# Tuning a nanobody against Streptococcus Aquaporin Z

A phenylalanine on one of the target's helices lay at the heart of this site, touched by all three binding loops of a 126-residue nanobody. The target was Aquaporin Z from Streptococcus, possibly just one domain of it. The structures here were all computed, so every effect on binding is a prediction rather than a measurement.

Target sequence: MKEFLMEKIQTSQPYTNAELAWLLENIGHPVPAIRDELVYASFCHIFLEGLVTREQAQSLLQFSQETSPLSLESSTLK

Starting nanobody: QVQLVESGGGLVQAGGSLRLSCAASGRTFSILFIGWFRQAPGKEREIVGAIMLNLGFPYYADSVRGRVTISRDYAQNTVYLQMNSLKPEDTAVYYCAALTVEGNYGITRPENYAYWGQGTQVTVSS

Predicted structure:
């Protein structure tokens, strides 16, 4: 998954639900190369090019509400 | 059905700092991103940065990276743009805008943002 997603950043291919789920699960990954160079870079790529469906965007809204009632006070995802 | 109000603009000397606020009201649960844009006289409106409200996920344009921070408060209806080390070329009208789940999702494109604030002037003197 990791190596495939690293290469996908160089494309304009749509993301699958499994790929998005993997990225979401790894937002807080302790390894900077995964957290910053893969996960953060993938989300930047996705939203710079609009590579999600409406259903996927709706799932992203629901994910934060379901998994972390103690939301971050500031932008700390880097 | 979303209203955005910017505040915090003004005159500041080069090297100074300024914090802009964007207060959102109405149907805010559909907002994916709050984006900050700026427009200098005679130039096109350009992205400064954006934040995904639910995840707190920030994006910064290269022209401001390292000098700005976007954050949200606990109420999740106010977004801040902290600008440091300001330069005369940062002089512009600054806008906040909302990108909703109902629209298109490229965050740097002004046409993808459905709701806009009135703008707040930032002037950086040398």
């Amino acid at each position: 998954m990791k190596e495939f997603l690293m290469e996908k950043i160089q494309t304009s291919q749509p993301y699958t639900n499994a790929e998005l789920a993997w990225l979401l699960e790894n937002i807080g990954h302790p390894v900077p190369a995964i957290r910053d160079e893969l996960v953060y870079a993938s989300f930047c790529h996705i939203f710079l090019e609009g590579l999600v469906t409406r259903e996927q965007a709706q799932s992203l809204l629901q994910f934060s509400q379901e998994t972390s009632p103690l939301s971050l006070e500031s932008s700390t995802l880097k | 059905q979303v209203q955005l109000v910017e505040s915090g603009g003004g005159l500041v000397q080069a090297g100074g700092s300024l914090r802009l606020s964007c207060a959102a009201s109405g149907r805010t649960f559909s907002i994916l991103f709050i984006g900050w844009f700026r427009q200098a006289p005679g130039k096109e409106r350009e992205i400064v940065g954006a934040i995904m409200l639910n995840l707190g996920f920030p994006y910064y344009a290269d022209s401001v990276r390292g000098r700005v921070t976007i954050s949200r408060d606990y109420a999740q209806n106010t977004v801040y743009l902290q600008m440091n080390s300001l330069k005369p070329e940062d002089t512009a009208v600054y806008y906040c805008a909302a990108l909703t789940v109902e629209g298109n999702y490229g965050i740097t494109r002004p046409e993808n943002y459905a709701y806009w604030g009135q703008g707040t002037q930032v002037t950086v003197s040398s």

Numbering runs sequentially along each chain, without an antibody scheme. That phenylalanine, target Phe47, met binder Phe33 from CDR1, Met52 from CDR2 and Ile107 from CDR3. Every swap below was made on the binder, in the best design at that point, which I call the parent sequence.

## Ile31Leu, Met52Phe and Phe57Pro

Ile31 in CDR1 grazed target Leu61. In CDR2, Met52 rested on target Phe47 and Leu60, while Phe57 covered target Tyr40, Phe43 and Cys44. Per the model, binding moved downward, and the mutant was dropped.

The nanobody shifted. Leu31 still grazed its neighbor, but Phe52 kept only target Phe47, Pro57 kept only target Tyr40, and binder Pro58 lost its backbone hydrogen bond to that tyrosine. Disturbed CDR2 packing was a plausible cause, though no swap was isolated.

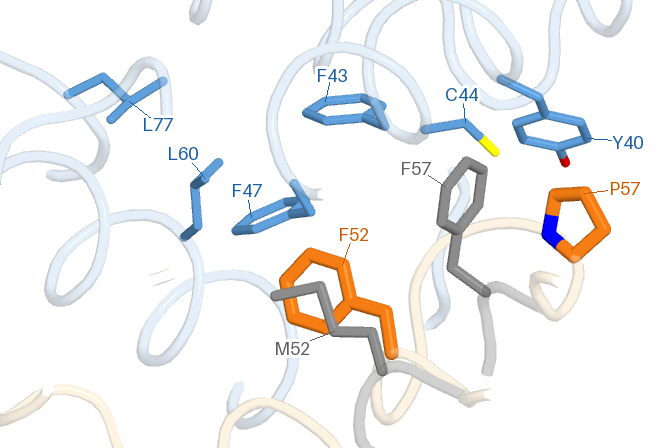
Phe57Pro and Met52Phe near target Tyr40, Phe43, Phe47 and Leu60, with old side chains gray, new ones orange and target residues blue. Only one of the repeated predictions is pictured each time, with dashes for its possible hydrogen bonds; the text goes by what most predictions agree on, which may be fewer bonds.

## Glu102Asp

Glu102 in CDR3 held target Arg54 through a salt bridge and a backbone hydrogen bond. Given this swap, the model expected unaltered binding, and the parent sequence stayed.

Asp102 made both interactions, suggesting that the flexible arginine could accommodate an acid one carbon shorter.

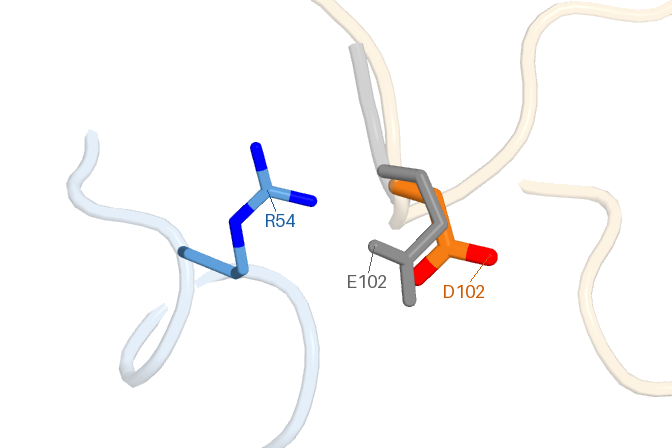
Glu102Asp beside target Arg54.

## Leu32Tyr and Leu55His

Leu32 in CDR1 leaned on target Leu61, and Leu55 in CDR2 sat among target Ile27, Phe63 and Ser64. With these swaps on the binder, predicted binding was far down, and both were discarded.

No reliable pose emerged. Two leucines had become more polar rings, which may have fitted their greasy surroundings poorly, but either could have been responsible.

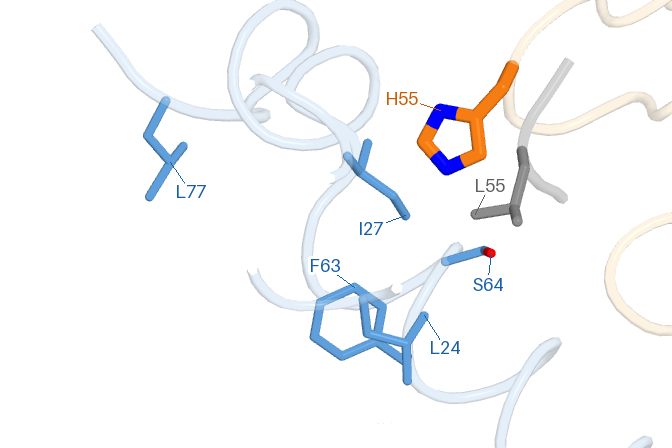
Leu55His with target Leu24, Ile27, Phe63 and Ser64.

## Met52Arg

Met52 in CDR2 lay against target Phe47 and Leu60. Modeled binding for the arginine mutant seemed far weaker than for the parent sequence, so methionine stayed.

The complex was too uncertain to read contacts from. Burying a charge between hydrophobic side chains costs it its water without supplying a partner, which was the likely problem.

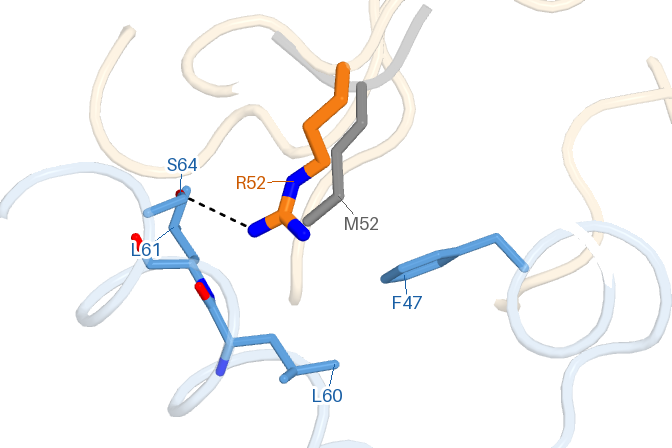
Met52Arg with target Phe47, Leu60, Leu61 and Ser64.

## Ser30Ile and Leu32Pro

In CDR1, Ser30 brushed target Leu61, and Leu32 pressed against it. The prediction flagged this mutant as probably much looser than the parent sequence, and it was set aside.

The nanobody could not be placed with confidence. Proline restricts the backbone and removes an amide hydrogen, so it may have distorted the loop, although Ser30Ile could also have contributed.

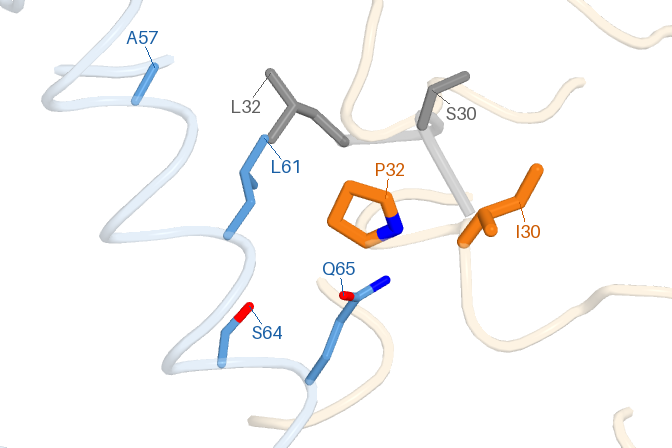
Leu32Pro and Ser30Ile near target Ala57, Leu61, Ser64 and Gln65.

## Ile31Thr

Ile31 in CDR1 made only glancing contact with target Leu61. Per the model, binding moved neither up nor down, and the swap was not kept.

Thr31 was equally peripheral, which probably explained why a smaller, polar residue was tolerated. Binder Met52 lost contact with target Leu60 at no evident cost.

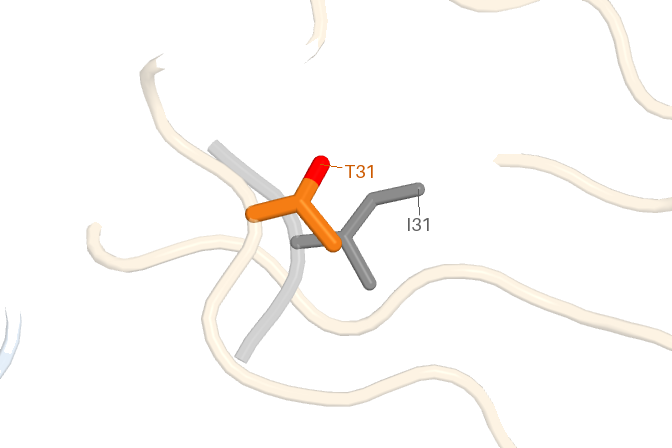
Ile31Thr, with no target residue close enough to draw.

## Thr108Val

Thr108 in CDR3 just reached target Leu48. Given valine there, the model expected essentially unchanged binding, so threonine remained.

Val108, similar in shape but lacking the hydroxyl, stayed at the fringe. Binder Asn54 gained a hydrogen bond to target Ser64 and binder Tyr105 reached target Phe47, while binder Met52 left target Leu60. These adjustments apparently added up to little.

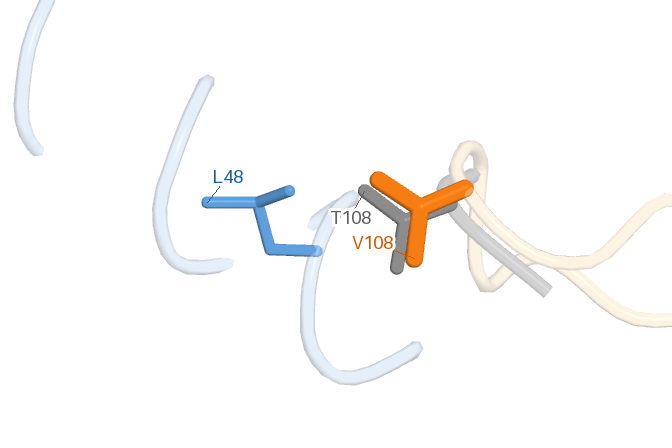
Thr108Val beside target Leu48.

## Pro58Arg

Pro58 in CDR2 made a backbone hydrogen bond to target Tyr40. With arginine in its place, predicted binding was up, and this mutant became the parent sequence.

Arg58 kept that bond, added a backbone-to-backbone bond with target Leu72, and lay against target Glu73 in a salt bridge. The pose shifted, bringing binder Leu55 onto target Leu24 and binder Phe57 onto target Phe47 and Leu72. Both the complementary charge and release from proline's backbone constraints may have helped.

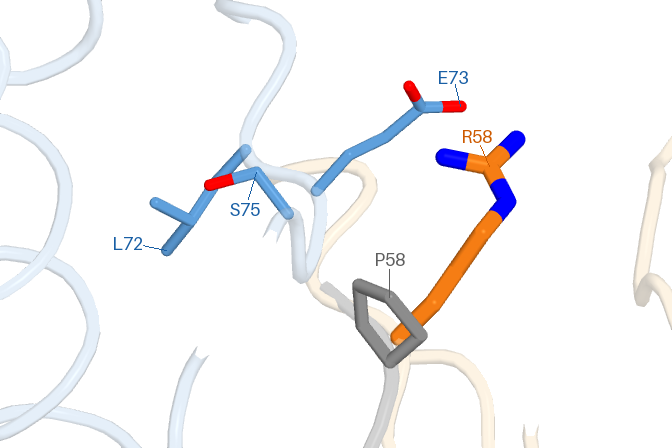
Pro58Arg with target Leu72, Glu73 and Ser75.

## Phe57Leu and Gly106Arg

Phe57 in CDR2 now touched target Tyr40, Phe43, Cys44, Phe47 and Leu72. Gly106 in CDR3 skimmed target Phe47, Leu48 and Gly50. Computed binding strength seemed higher than for the parent sequence, and both swaps were carried forward.

Leu57 retained target Tyr40, Phe43 and Leu72. Arg106 lay along target Glu49, forming a salt bridge and a hydrogen bond to its backbone. Binder Leu32 and Tyr105 gained target Phe47, while binder Arg58 and Ile107 lost packing against target Glu73 and Leu48, respectively. The new charge pair was a plausible contributor, but the swaps were not tested separately.

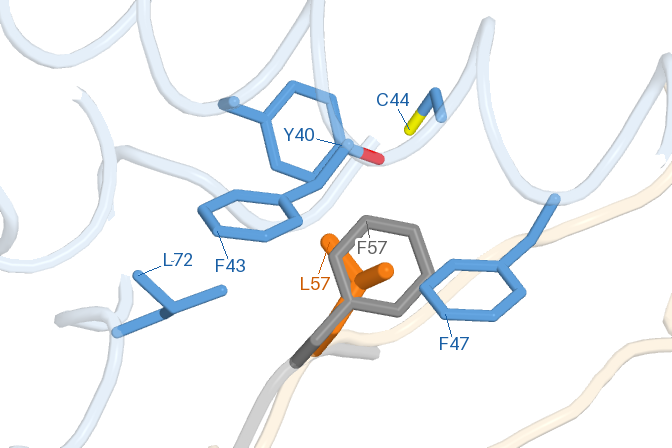
Phe57Leu among target Tyr40, Phe43, Cys44, Phe47 and Leu72.

## Phe33Met, Arg58Pro and Tyr105Gly

Phe33 in CDR1 touched target Phe47, and the Arg58 backbone bonded to target Tyr40. Tyr105 in CDR3 spanned target Phe47, Val52, Arg54 and Ala57. Per the model, binding moved downward, and the parent sequence stood.

In a shifted pose, Met33 and Pro58 preserved those contacts, but Gly105 merely skirted target Phe47 and Gly50. Binder Asn104 picked up target Val52 and Ala57. Losing the tyrosine's broad surface may have hurt, as may undoing the earlier arginine swap.

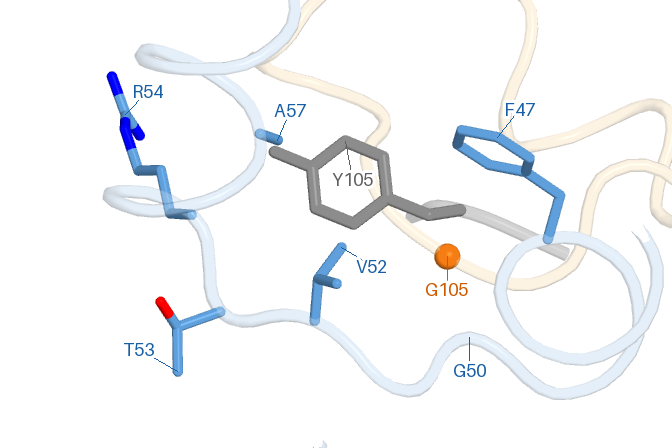
Tyr105Gly with target Phe47, Gly50, Val52, Arg54 and Ala57.

## Leu32Ile and Ile107Met

Leu32 in CDR1 and Ile107 in CDR3 both rested on target Phe47, the latter also bonding to it backbone to backbone. Given these swaps, the model expected unaltered binding, and the pair was not adopted.

Ile32 moved to target Leu61. Met107 kept both interactions and added target Leu48, while binder Arg58 regained packing on target Glu73. The gains may have offset the lost contact with the phenylalanine.

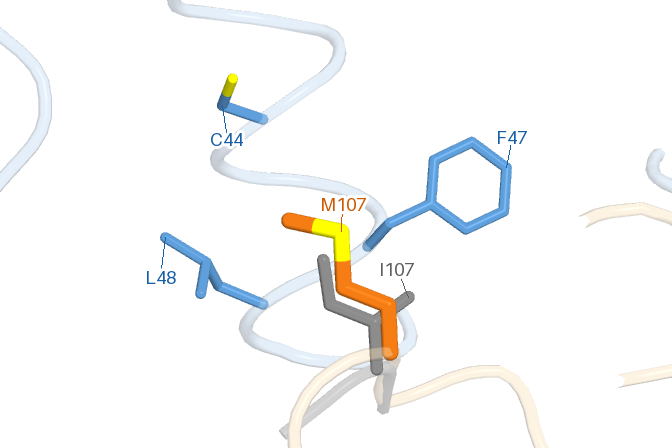
Ile107Met beside target Cys44, Phe47 and Leu48.

## Phe29Asp and Glu102Asp

Phe29 in CDR1 lightly touched target Leu61 and Gln65, and Glu102 in CDR3 had a backbone hydrogen bond to target Arg54. With two new aspartates on the binder, predicted binding was flat, and neither was kept.

Asp29 grazed target Leu61, and Asp102 preserved the bond. A marginal contact and a backbone interaction presumably depended little on these side chains.

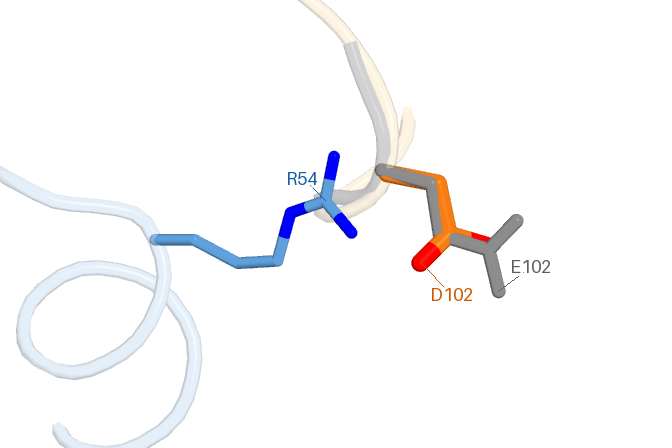
Glu102Asp next to target Arg54.

## Leu32Ile and Phe33Ile

These CDR1 neighbors both lay against target Phe47. Modeled binding for the double mutant seemed weaker than for the parent sequence, which was retained.

Ile33 still touched target Phe47, but Ile32 switched to target Leu61. Binder Met52, Leu55 and Arg65 lost target Leu60, Leu24 and Lys78, respectively, though binder Ile107 gained target Leu48. Two adjacent beta-branched residues may have unsettled the wider fit, without either being harmful alone.

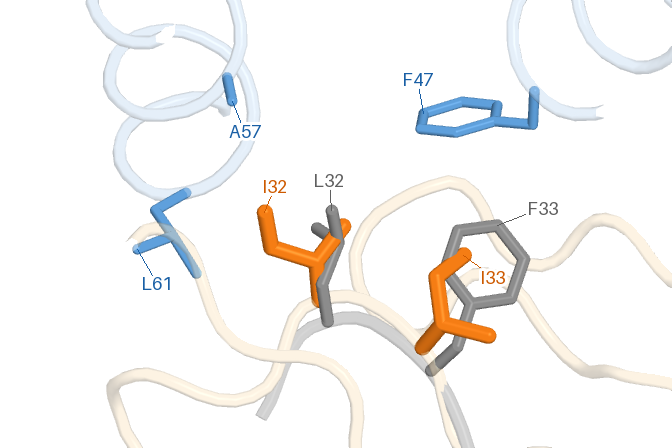
Leu32Ile and Phe33Ile near target Phe47, Ala57 and Leu61.

## Arg58Pro and Arg106Gly

Arg58 in CDR2 bonded through its backbone to target Tyr40, while Arg106 in CDR3 paired with target Glu49. The prediction flagged this double reversion as probably looser, so both arginines stayed.

Pro58 kept the bond and touched target Leu77, but Gly106 lost every interaction with the glutamate. Binder Leu32 and Tyr105 also came off target Phe47. This supported a role for positive charge near the target's acids, without showing each arginine's share.

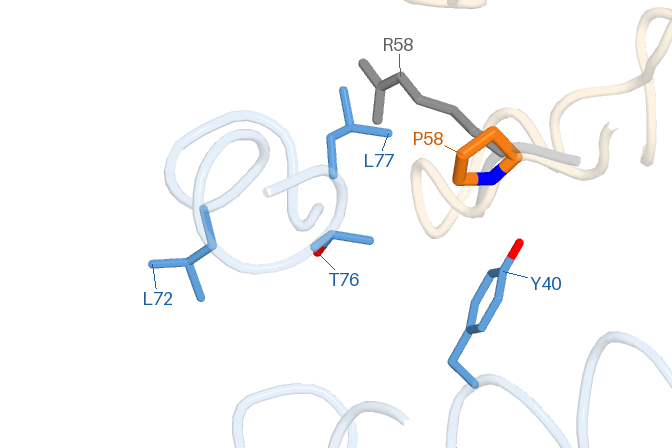
Arg58Pro with target Tyr40, Leu72, Thr76 and Leu77.

## Leu55Ile

Leu55 in CDR2 nestled among target Leu24, Ile27, Phe43 and Phe63, with a backbone bond to target Leu72. Per the model, binding moved neither way, and leucine remained.

Ile55 touched target Ile27, Phe43 and Leu72 without that bond. The patch apparently accepted either aliphatic shape.

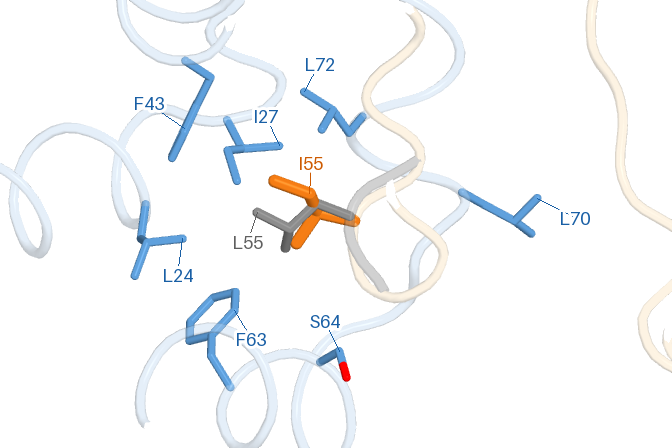
Leu55Ile among target Leu24, Ile27, Phe43, Phe63 and Leu72.

## Leu57Ile and Tyr105Met

Leu57 in CDR2 contacted target Tyr40, Phe43 and Leu72, and Tyr105 in CDR3 covered target Phe47, Val52, Arg54 and Ala57. Given these swaps, the model expected diminished binding, and the mutant was dropped.

Ile57 kept the same partners. Met105 lost target Arg54, and binder Glu102 lost its backbone bond to that residue. The tyrosine ring may have helped position the arginine, though an effect of Leu57Ile could not be excluded.

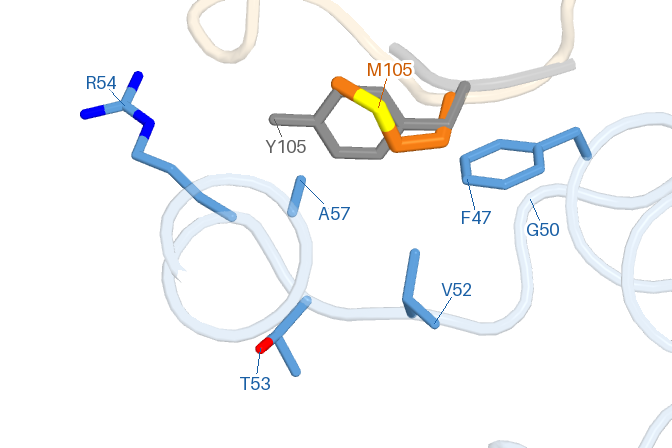
Tyr105Met with target Phe47, Val52, Arg54 and Ala57.

## Asn54His

Asn54 in CDR2 touched and hydrogen-bonded to target Leu61 and Ser64. With histidine there, predicted binding was flat, leaving the parent sequence in place.

His54 lay against target Ser64 and Gln65 without either bond, and nearby CDR2 packing thinned. A new backbone bond from binder Phe29 to target Gln65 may have compensated.

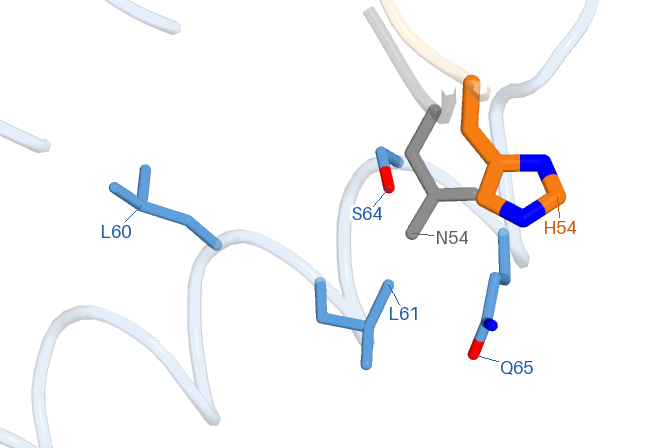
Asn54His near target Leu60, Leu61, Ser64 and Gln65.

## Ser30Asn, Phe33Ile and Ile107Met

In CDR1, Ser30 brushed target Leu61 and Phe33 met target Phe47. Ile107 in CDR3 held that phenylalanine through packing and a backbone bond. Computed binding strength seemed higher than for the parent sequence, and all three swaps were kept.

Asn30 stayed peripheral, Ile33 retained target Phe47, and Met107 kept its hold while adding target Leu48. Binder Leu32 traded target Phe47 for target Ala57. Methionine's reach may have helped, but Ile107Met had appeared in a neutral mutant and Phe33Ile in an unfavorable one, so the contacts did not fully explain the gain.

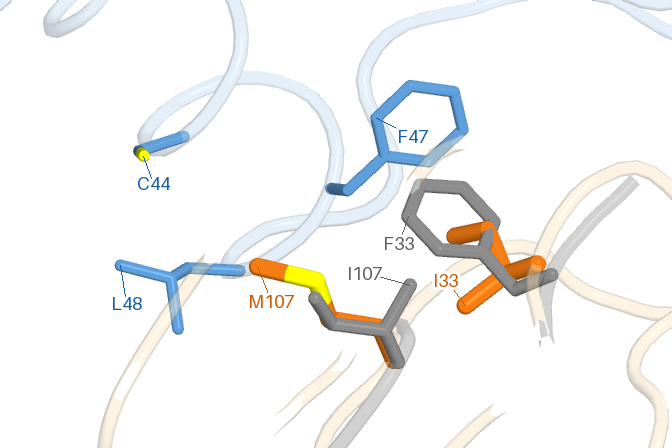
Ile107Met and Phe33Ile beside target Cys44, Phe47 and Leu48.

## Ser30Asn, Phe33Ile, Phe57Leu, Pro58Arg, Gly106Arg and Ile107Met together

That last mutant was the best overall. It carried these six swaps, had a confidently modeled interface, and was predicted to bind far better than the starting nanobody.

Final sequence: QVQLVESGGGLVQAGGSLRLSCAASGRTFNILIIGWFRQAPGKEREIVGAIMLNLGLRYYADSVRGRVTISRDYAQNTVYLQMNSLKPEDTAVYYCAALTVEGNYRMTRPENYAYWGQGTQVTVSS

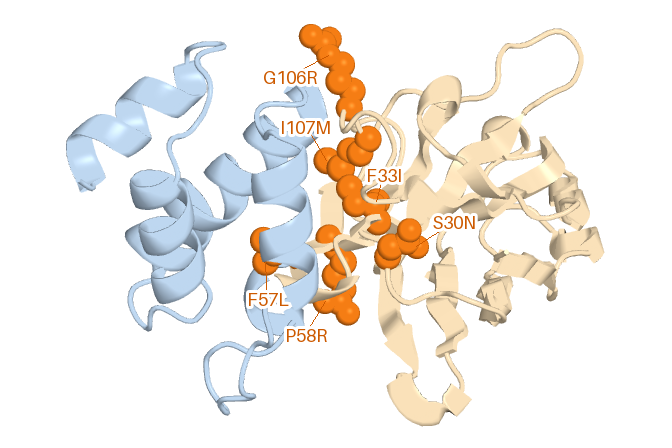
The whole final complex, with the target pale blue, the binder pale orange and side chains that differ from the start as orange spheres.

## What this target wanted from a binder

The predictions favored a hydrophobic center, with binder positions 33, 52, 105 and 107 surrounding target Phe47. Methionine suited position 52, and tyrosine at 105 reached across to target Arg54. Isoleucine at 33 and methionine at 107 were favored in combination, alongside Asn30. Aliphatic residues at binder positions 32, 55 and 57 covered the neighboring surface at target Leu61, Ile27, Phe43 and Tyr40.

Around that center, the model preferred complementary charges: binder Arg58 near target Glu73, binder Arg106 near target Glu49, and either acid at binder position 102 near target Arg54. Of the two arginines, only Arg58 was shown to help alone. Binder positions 29, 31, 54 and 108 tolerated the swaps tried.

The clearest thing to avoid was arginine at binder position 52. With less certainty, because they came in combinations, the predictions also disfavored proline at 32 or 57, polar rings at 32 and 55, paired isoleucines at 32 and 33, and giving up Tyr105.